Fitting an antibody to a charged, helical site on a Clavispora lusitaniae protein

This site, mostly helices with adjoining loops, mixes acidic and basic side chains with small polar and hydrophobic ones. A binder must accommodate both kinds of charge and cover nonpolar surface without stranding polar groups away from water. The target is an ABM domain-containing protein from Clavispora lusitaniae, and the binder is an antibody Fv.

Target sequence: MPPFTPYYAVVFVSKMNDLSDEDAKEYEELATRMSDLATTQSGYLGVDSVRDESKKGITVSYWADLDSIRHWKLNSDHTMARNQRARFYSYCSTKITKVERAYDFSN

Starting heavy and light chains: VH: QVQLVQSGAEVKKPGASVKVSCKASGFTFTNGFMHWVRQAPGQRLEWMGWIIPKTGKTIYDAKFQGRVTITRDTSASTAYMELSSLRSEDTAVYYCARQDGGDDALGVWGQGTLVTVSS VL: DIVMTQSPDSLAVSLGERATINCKSSQSLYARYSGKNFLAWYQQKPGQPPKLLIYWASNRASGVPDRFSGSGSGTDFTLTISSLQAEDVAVYYCKQSRRGTTFGGGTKVEIK

Every complex here is a computed model, and every binding outcome is a prediction rather than a measurement. Residues are numbered sequentially along each chain, not by an antibody convention. Each trial alters the incumbent, the best design so far, and is judged against it.

1. Is predicted binding worse or better with heavy-chain K57->W? Result: Far worse. In CDR-H2, the lysine forms a salt bridge with target D36. Tryptophan is bulky and uncharged, and the variant has no reliable docked position. Losing the charge pair is a plausible cause.

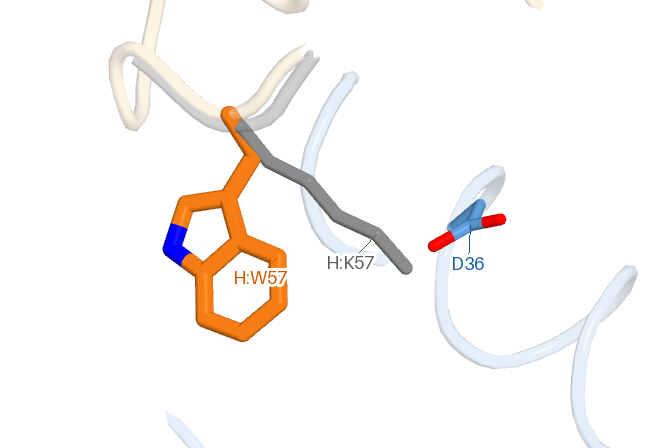
Heavy-chain K57->W is overlaid on the earlier pose beside target D36, with the old side chain gray, the new one orange and target residues blue. Each close-up shows one of several predicted models, with close polar atoms joined by dashes; some don't hold up in repeat predictions, and the text doesn't count them.

2. Is heavy-chain D104->E predicted to strengthen or weaken binding? Result: To weaken it greatly. This CDR-H3 aspartate pairs with target R33. Glutamate keeps the charge but reaches one carbon farther, and no dependable complex emerges. The salt bridge seems to need precise spacing.

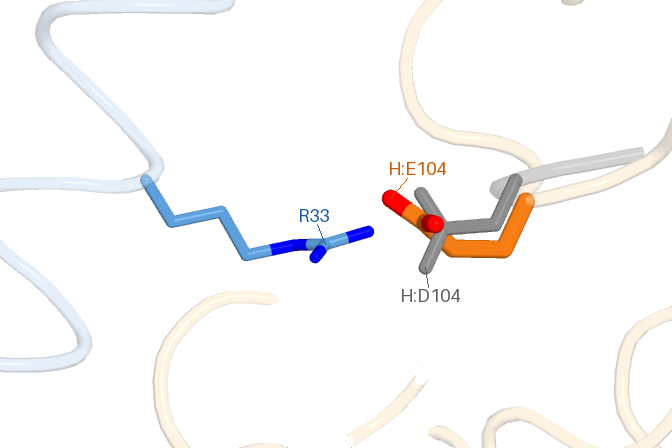
Heavy-chain D104->E is overlaid on the earlier pose beside target R33.

3. Would heavy-chain F33->Q be worth keeping? Result: Not especially; predicted binding barely changes. The CDR-H1 phenylalanine rests against target D36, L37 and T40, whereas glutamine only grazes D36 and T40. Light-chain R32 gains packing against target E26. The ring appears dispensable, but the starting design stays the incumbent.

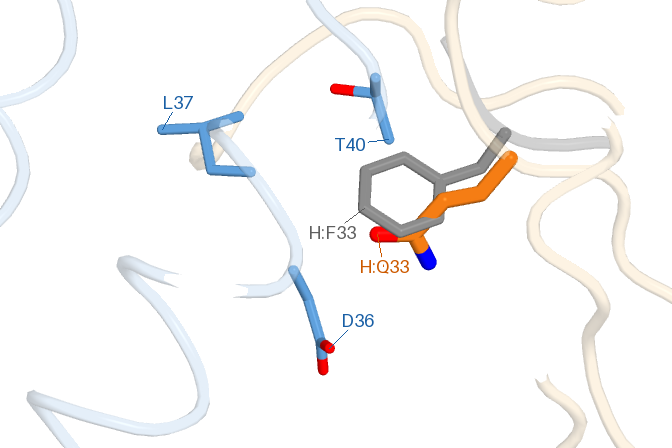
Heavy-chain F33->Q is shown with target D36, L37 and T40.

4. Briefly, what does heavy-chain K57->Y do to predicted binding? Result: It impairs it severely. Tyrosine can donate a hydrogen bond but offers target D36 no positive charge, and the model again finds no convincing placement. Both aromatic replacements suggest a need for lysine's charge, its slender shape or both.

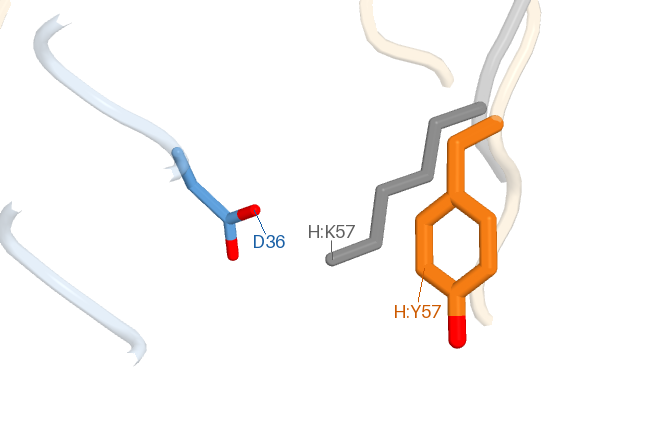
Heavy-chain K57->Y is overlaid on the earlier pose beside target D36.

5. Does modelled binding get worse or better with heavy-chain Q99->E? Result: Better. The substitution adds a negative charge in CDR-H3, yet neither residue touches the target consistently. Light-chain R32 even loses its salt bridges to target D23 and E26, so the contacts do not explain the gain. This variant becomes the incumbent.

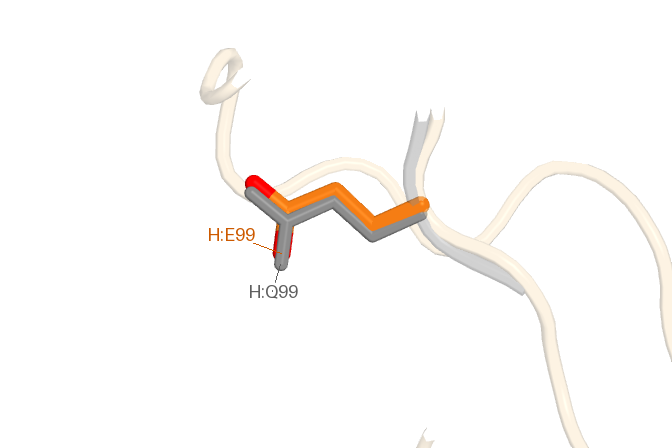
Heavy-chain Q99->E is shown, with no target residue near enough to draw.

6. Is heavy-chain F33->L/light-chain S34->H expected to strengthen or weaken binding? Result: To weaken it greatly. In the incumbent, heavy-chain F33 lies against target D36 and T40, and light-chain S34, in CDR-L1, against target T79. The variant cannot be docked with confidence. Histidine may crowd the serine's spot, but neither substitution is tested alone.

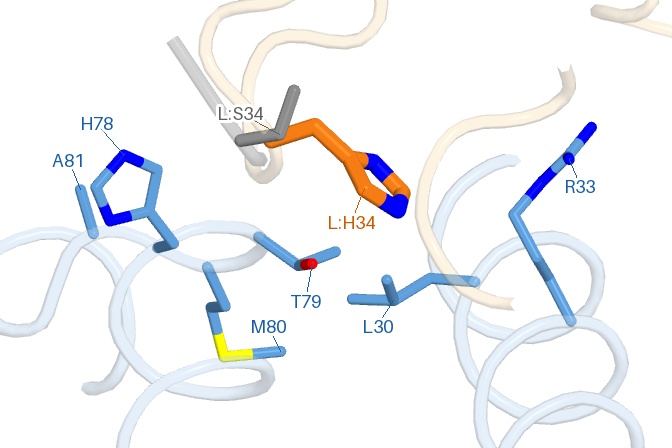
Light-chain S34->H is shown with target L30, R33, H78, T79, M80 and A81.

7. Would heavy-chain G32->A be worth adopting? Result: No, predicted binding declines sharply. The backbone of this CDR-H1 glycine hydrogen-bonds to the backbone of target T40. With alanine, that bond disappears and the binder shifts. Heavy-chain N31, I52 and K54 also lose their contacts with target S42, T40 and Q41, respectively. Even a methyl group may obstruct the close approach or alter the loop's shape.

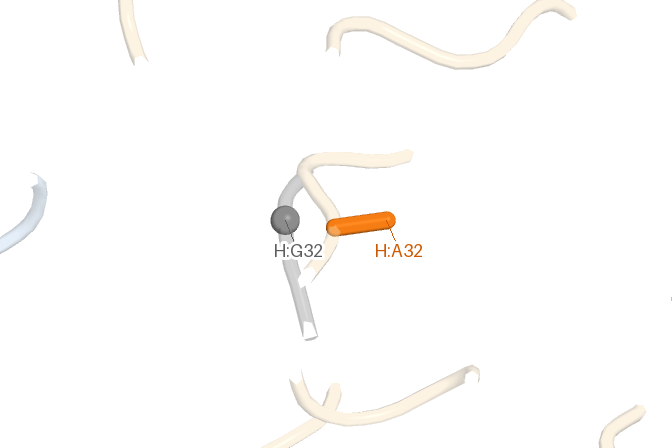
Heavy-chain G32->A is shown with the old binder overlaid on the new pose and no target residue within drawing range.

8. In short, how does light-chain K36->T/F38->Q affect computed binding? Result: It impairs it. In CDR-L1, K36 leans on target H78 and F38 on target R33. Neither replacement holds a steady contact, and light-chain Y33 loses its packing against target F88. The lost coverage probably matters, though the blame cannot be divided between the substitutions.

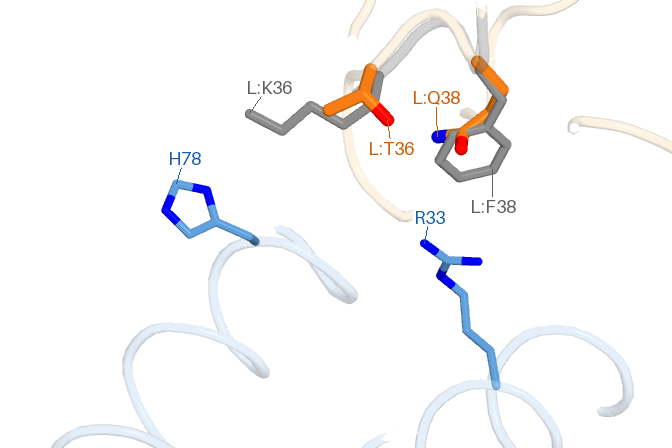
Light-chain K36->T/F38->Q is shown with target R33 and H78.

9. Is predicted binding worse or better with light-chain F38->Y? Result: Better. Tyrosine keeps a ring against target R33, a suitable partner for arginine's flat, charged end. Light-chain Y33 and the backbone of light-chain R98 gain hydrogen bonds to that arginine. Heavy-chain I52 picks up packing against target T39, while heavy-chain K54 loses its bond to the T39 backbone. The added hydroxyl shows no bond of its own to the target, so it may help indirectly. The substitution joins the incumbent.

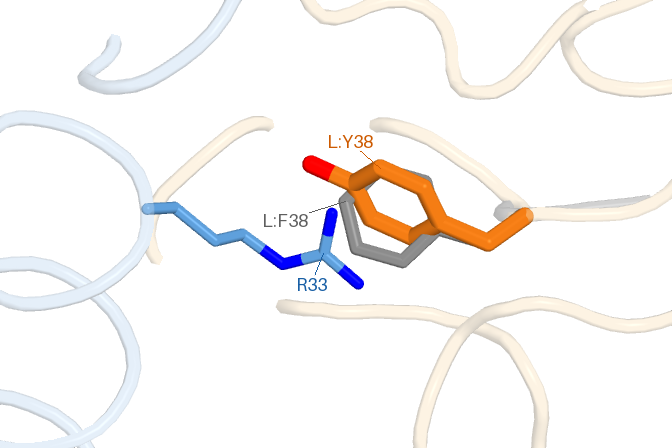
Light-chain F38->Y is shown with target R33.

10. Is light-chain Y33->S predicted to strengthen or weaken binding? Result: To weaken it. This CDR-L1 tyrosine spans target E26, E29, L30, R33 and F88, and hydrogen-bonds to E29 and R33. Serine retains only the L30 packing and a backbone bond to target A81. Light-chain Y38 also loses target R33, and heavy-chain contacts rearrange. Serine is probably too small to cover this mixed polar and hydrophobic patch.

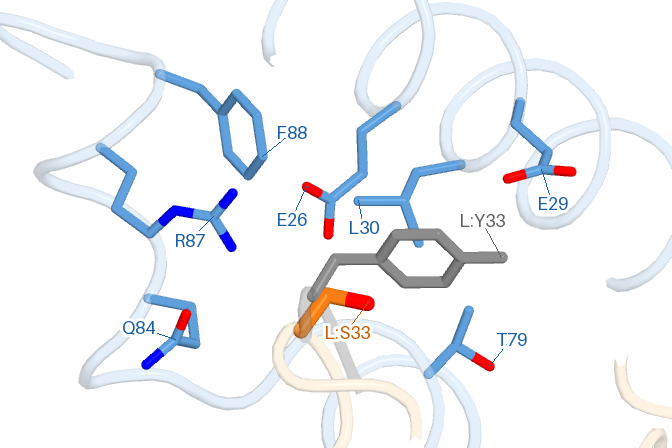
Light-chain Y33->S is shown with target E26, E29, L30, T79, Q84, R87 and F88.

11. Would heavy-chain D103->E be worth keeping? Result: Not especially; expected binding stays about level. Neither acid makes lasting contact with the target from this CDR-H3 position. That may be why extra length is tolerated here, unlike at neighbouring heavy-chain D104. The incumbent stands.

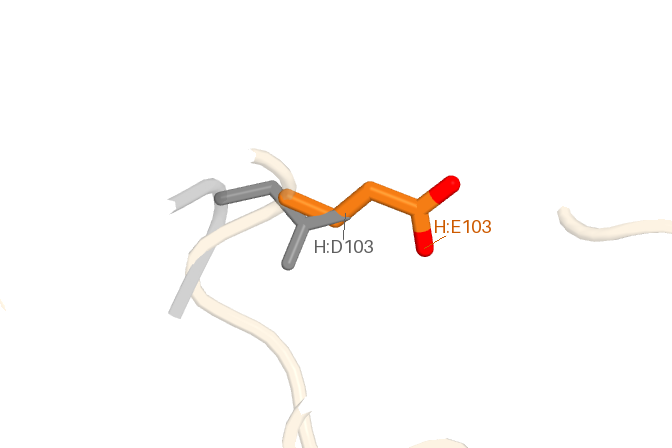
Heavy-chain D103->E is shown, with no target residue near enough to draw.

12. Briefly, what does heavy-chain F33->Y do to modelled binding? Result: It has little effect. Tyrosine preserves the packing against target D36 and T40 and adds a hydrogen bond to the backbone of target L37. That bond may only repay the cost of removing the hydroxyl from water. Phenylalanine stays.

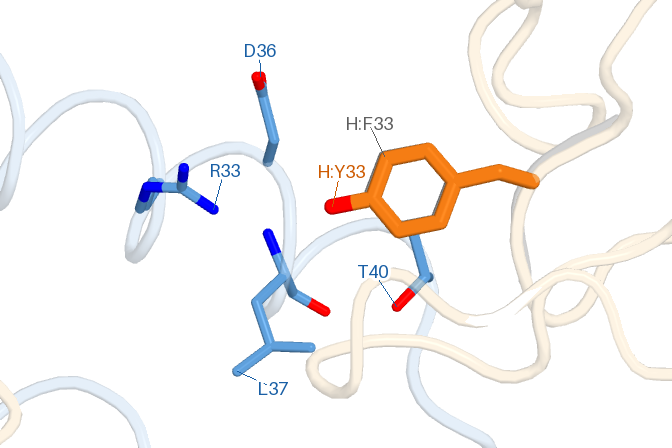
Heavy-chain F33->Y is shown with target R33, D36, L37 and T40.

13. Is computed binding worse or better with light-chain R32->L? Result: Worse. This CDR-L1 arginine lies against target R87, bringing like charges together. Leucine removes that apparent repulsion and packs against target Q84 and R87, so the contacts do not account for the decline. Arginine may suit the generally acidic neighbourhood of target D23 and E26.

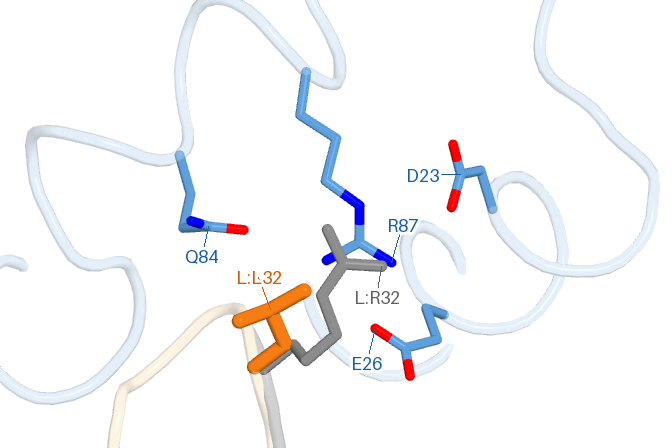
Light-chain R32->L is shown with target D23, E26, Q84 and R87.

14. Is heavy-chain K54->R/L106->I expected to strengthen or weaken binding? Result: To strengthen it. In CDR-H2, lysine bonds to the backbone of target Q41. Arginine, with more hydrogen-bond donors, reaches the backbones of both T39 and Q41 and rests against target Y44. Position 106, in CDR-H3, has no steady target contact before or after. Arginine is the more visible explanation, but its share is not isolated. Both substitutions enter the incumbent.

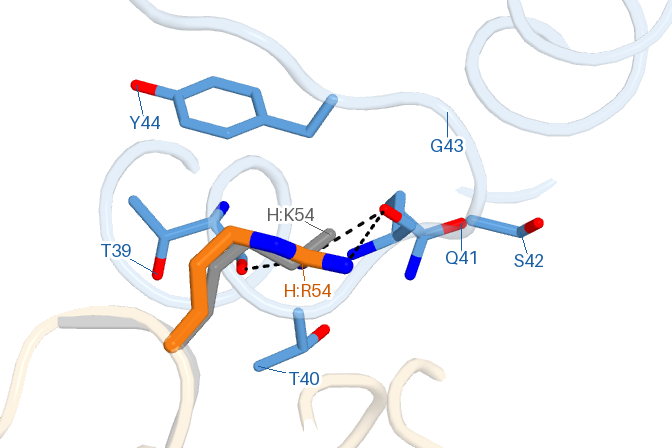
Heavy-chain K54->R is shown with target T39, T40, Q41, S42, G43 and Y44.

15. Would light-chain Y38->L be worth adopting? Result: No, predicted binding falls steeply. Leucine does not maintain tyrosine's contact with target R33, and the binder docks differently. Since phenylalanine also holds that contact and glutamine does not, a flat aromatic face seems more important than hydrophobicity alone.

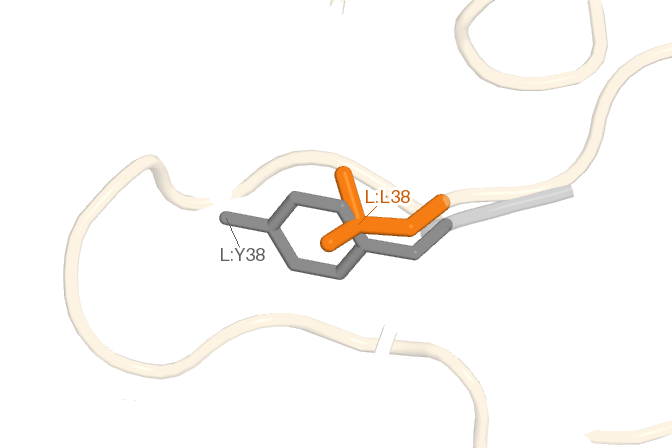
Light-chain Y38->L is shown with the old binder overlaid on the new pose and no target residue within drawing range.

16. In short, how does heavy-chain G32->D affect predicted binding? Result: It impairs it severely. Glycine's backbone bond to target T40 gives way to a glancing contact. Heavy-chain I52 loses target T39, although heavy-chain F33 gains target L37. Together with the alanine result, this suggests that the position needs glycine's small size or backbone freedom.

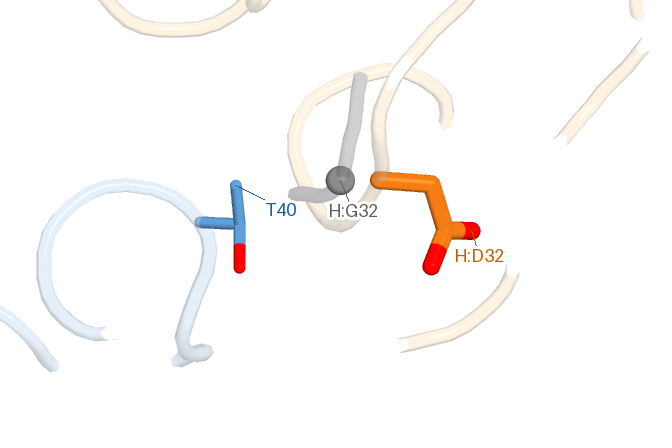
Heavy-chain G32->D is shown with target T40.

The best design is the incumbent from trial 14, carrying heavy-chain K54->R/Q99->E/L106->I and light-chain F38->Y. It is predicted to bind far better than the starting design, and its interface is modelled with confidence.

Final heavy and light chains: VH: QVQLVQSGAEVKKPGASVKVSCKASGFTFTNGFMHWVRQAPGQRLEWMGWIIPRTGKTIYDAKFQGRVTITRDTSASTAYMELSSLRSEDTAVYYCAREDGGDDAIGVWGQGTLVTVSS VL: DIVMTQSPDSLAVSLGERATINCKSSQSLYARYSGKNYLAWYQQKPGQPPKLLIYWASNRASGVPDRFSGSGSGTDFTLTISSLQAEDVAVYYCKQSRRGTTFGGGTKVEIK

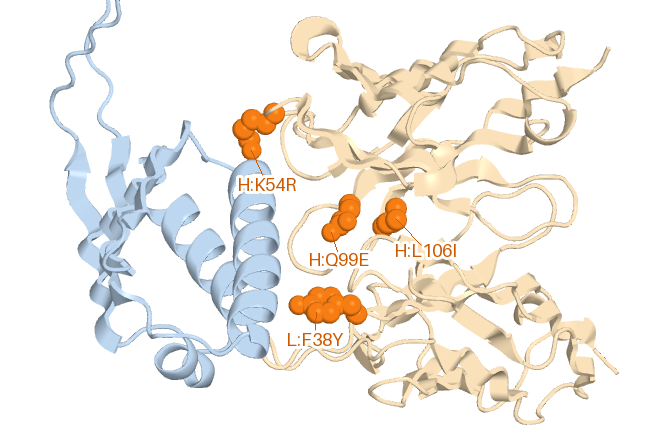
The whole final complex shows the target in pale blue and the binder in pale orange, with side chains that differ from the start as orange spheres.

The predictions favor a binder that surrounds target R33 with a short acid at heavy-chain 104, an aromatic ring, preferably tyrosine, at light-chain 38, and a tyrosine at light-chain 33 that also covers target L30 and F88. They favor lysine at heavy-chain 57 opposite target D36, glycine at heavy-chain 32 against target T40, and arginine over leucine at light-chain 32. Light-chain R98 and R99 pair with target E29, though neither is varied.

Heavy-chain R54 and I106 are favored as a pair, and heavy-chain E99 for reasons the contacts leave open. Heavy-chain 33 tolerates glutamine or tyrosine, and heavy-chain 103 either acid. The models argue against aromatics at heavy-chain 57, a longer acid at heavy-chain 104, adding a side chain at heavy-chain 32, and giving up the rings at light-chain 33 and 38.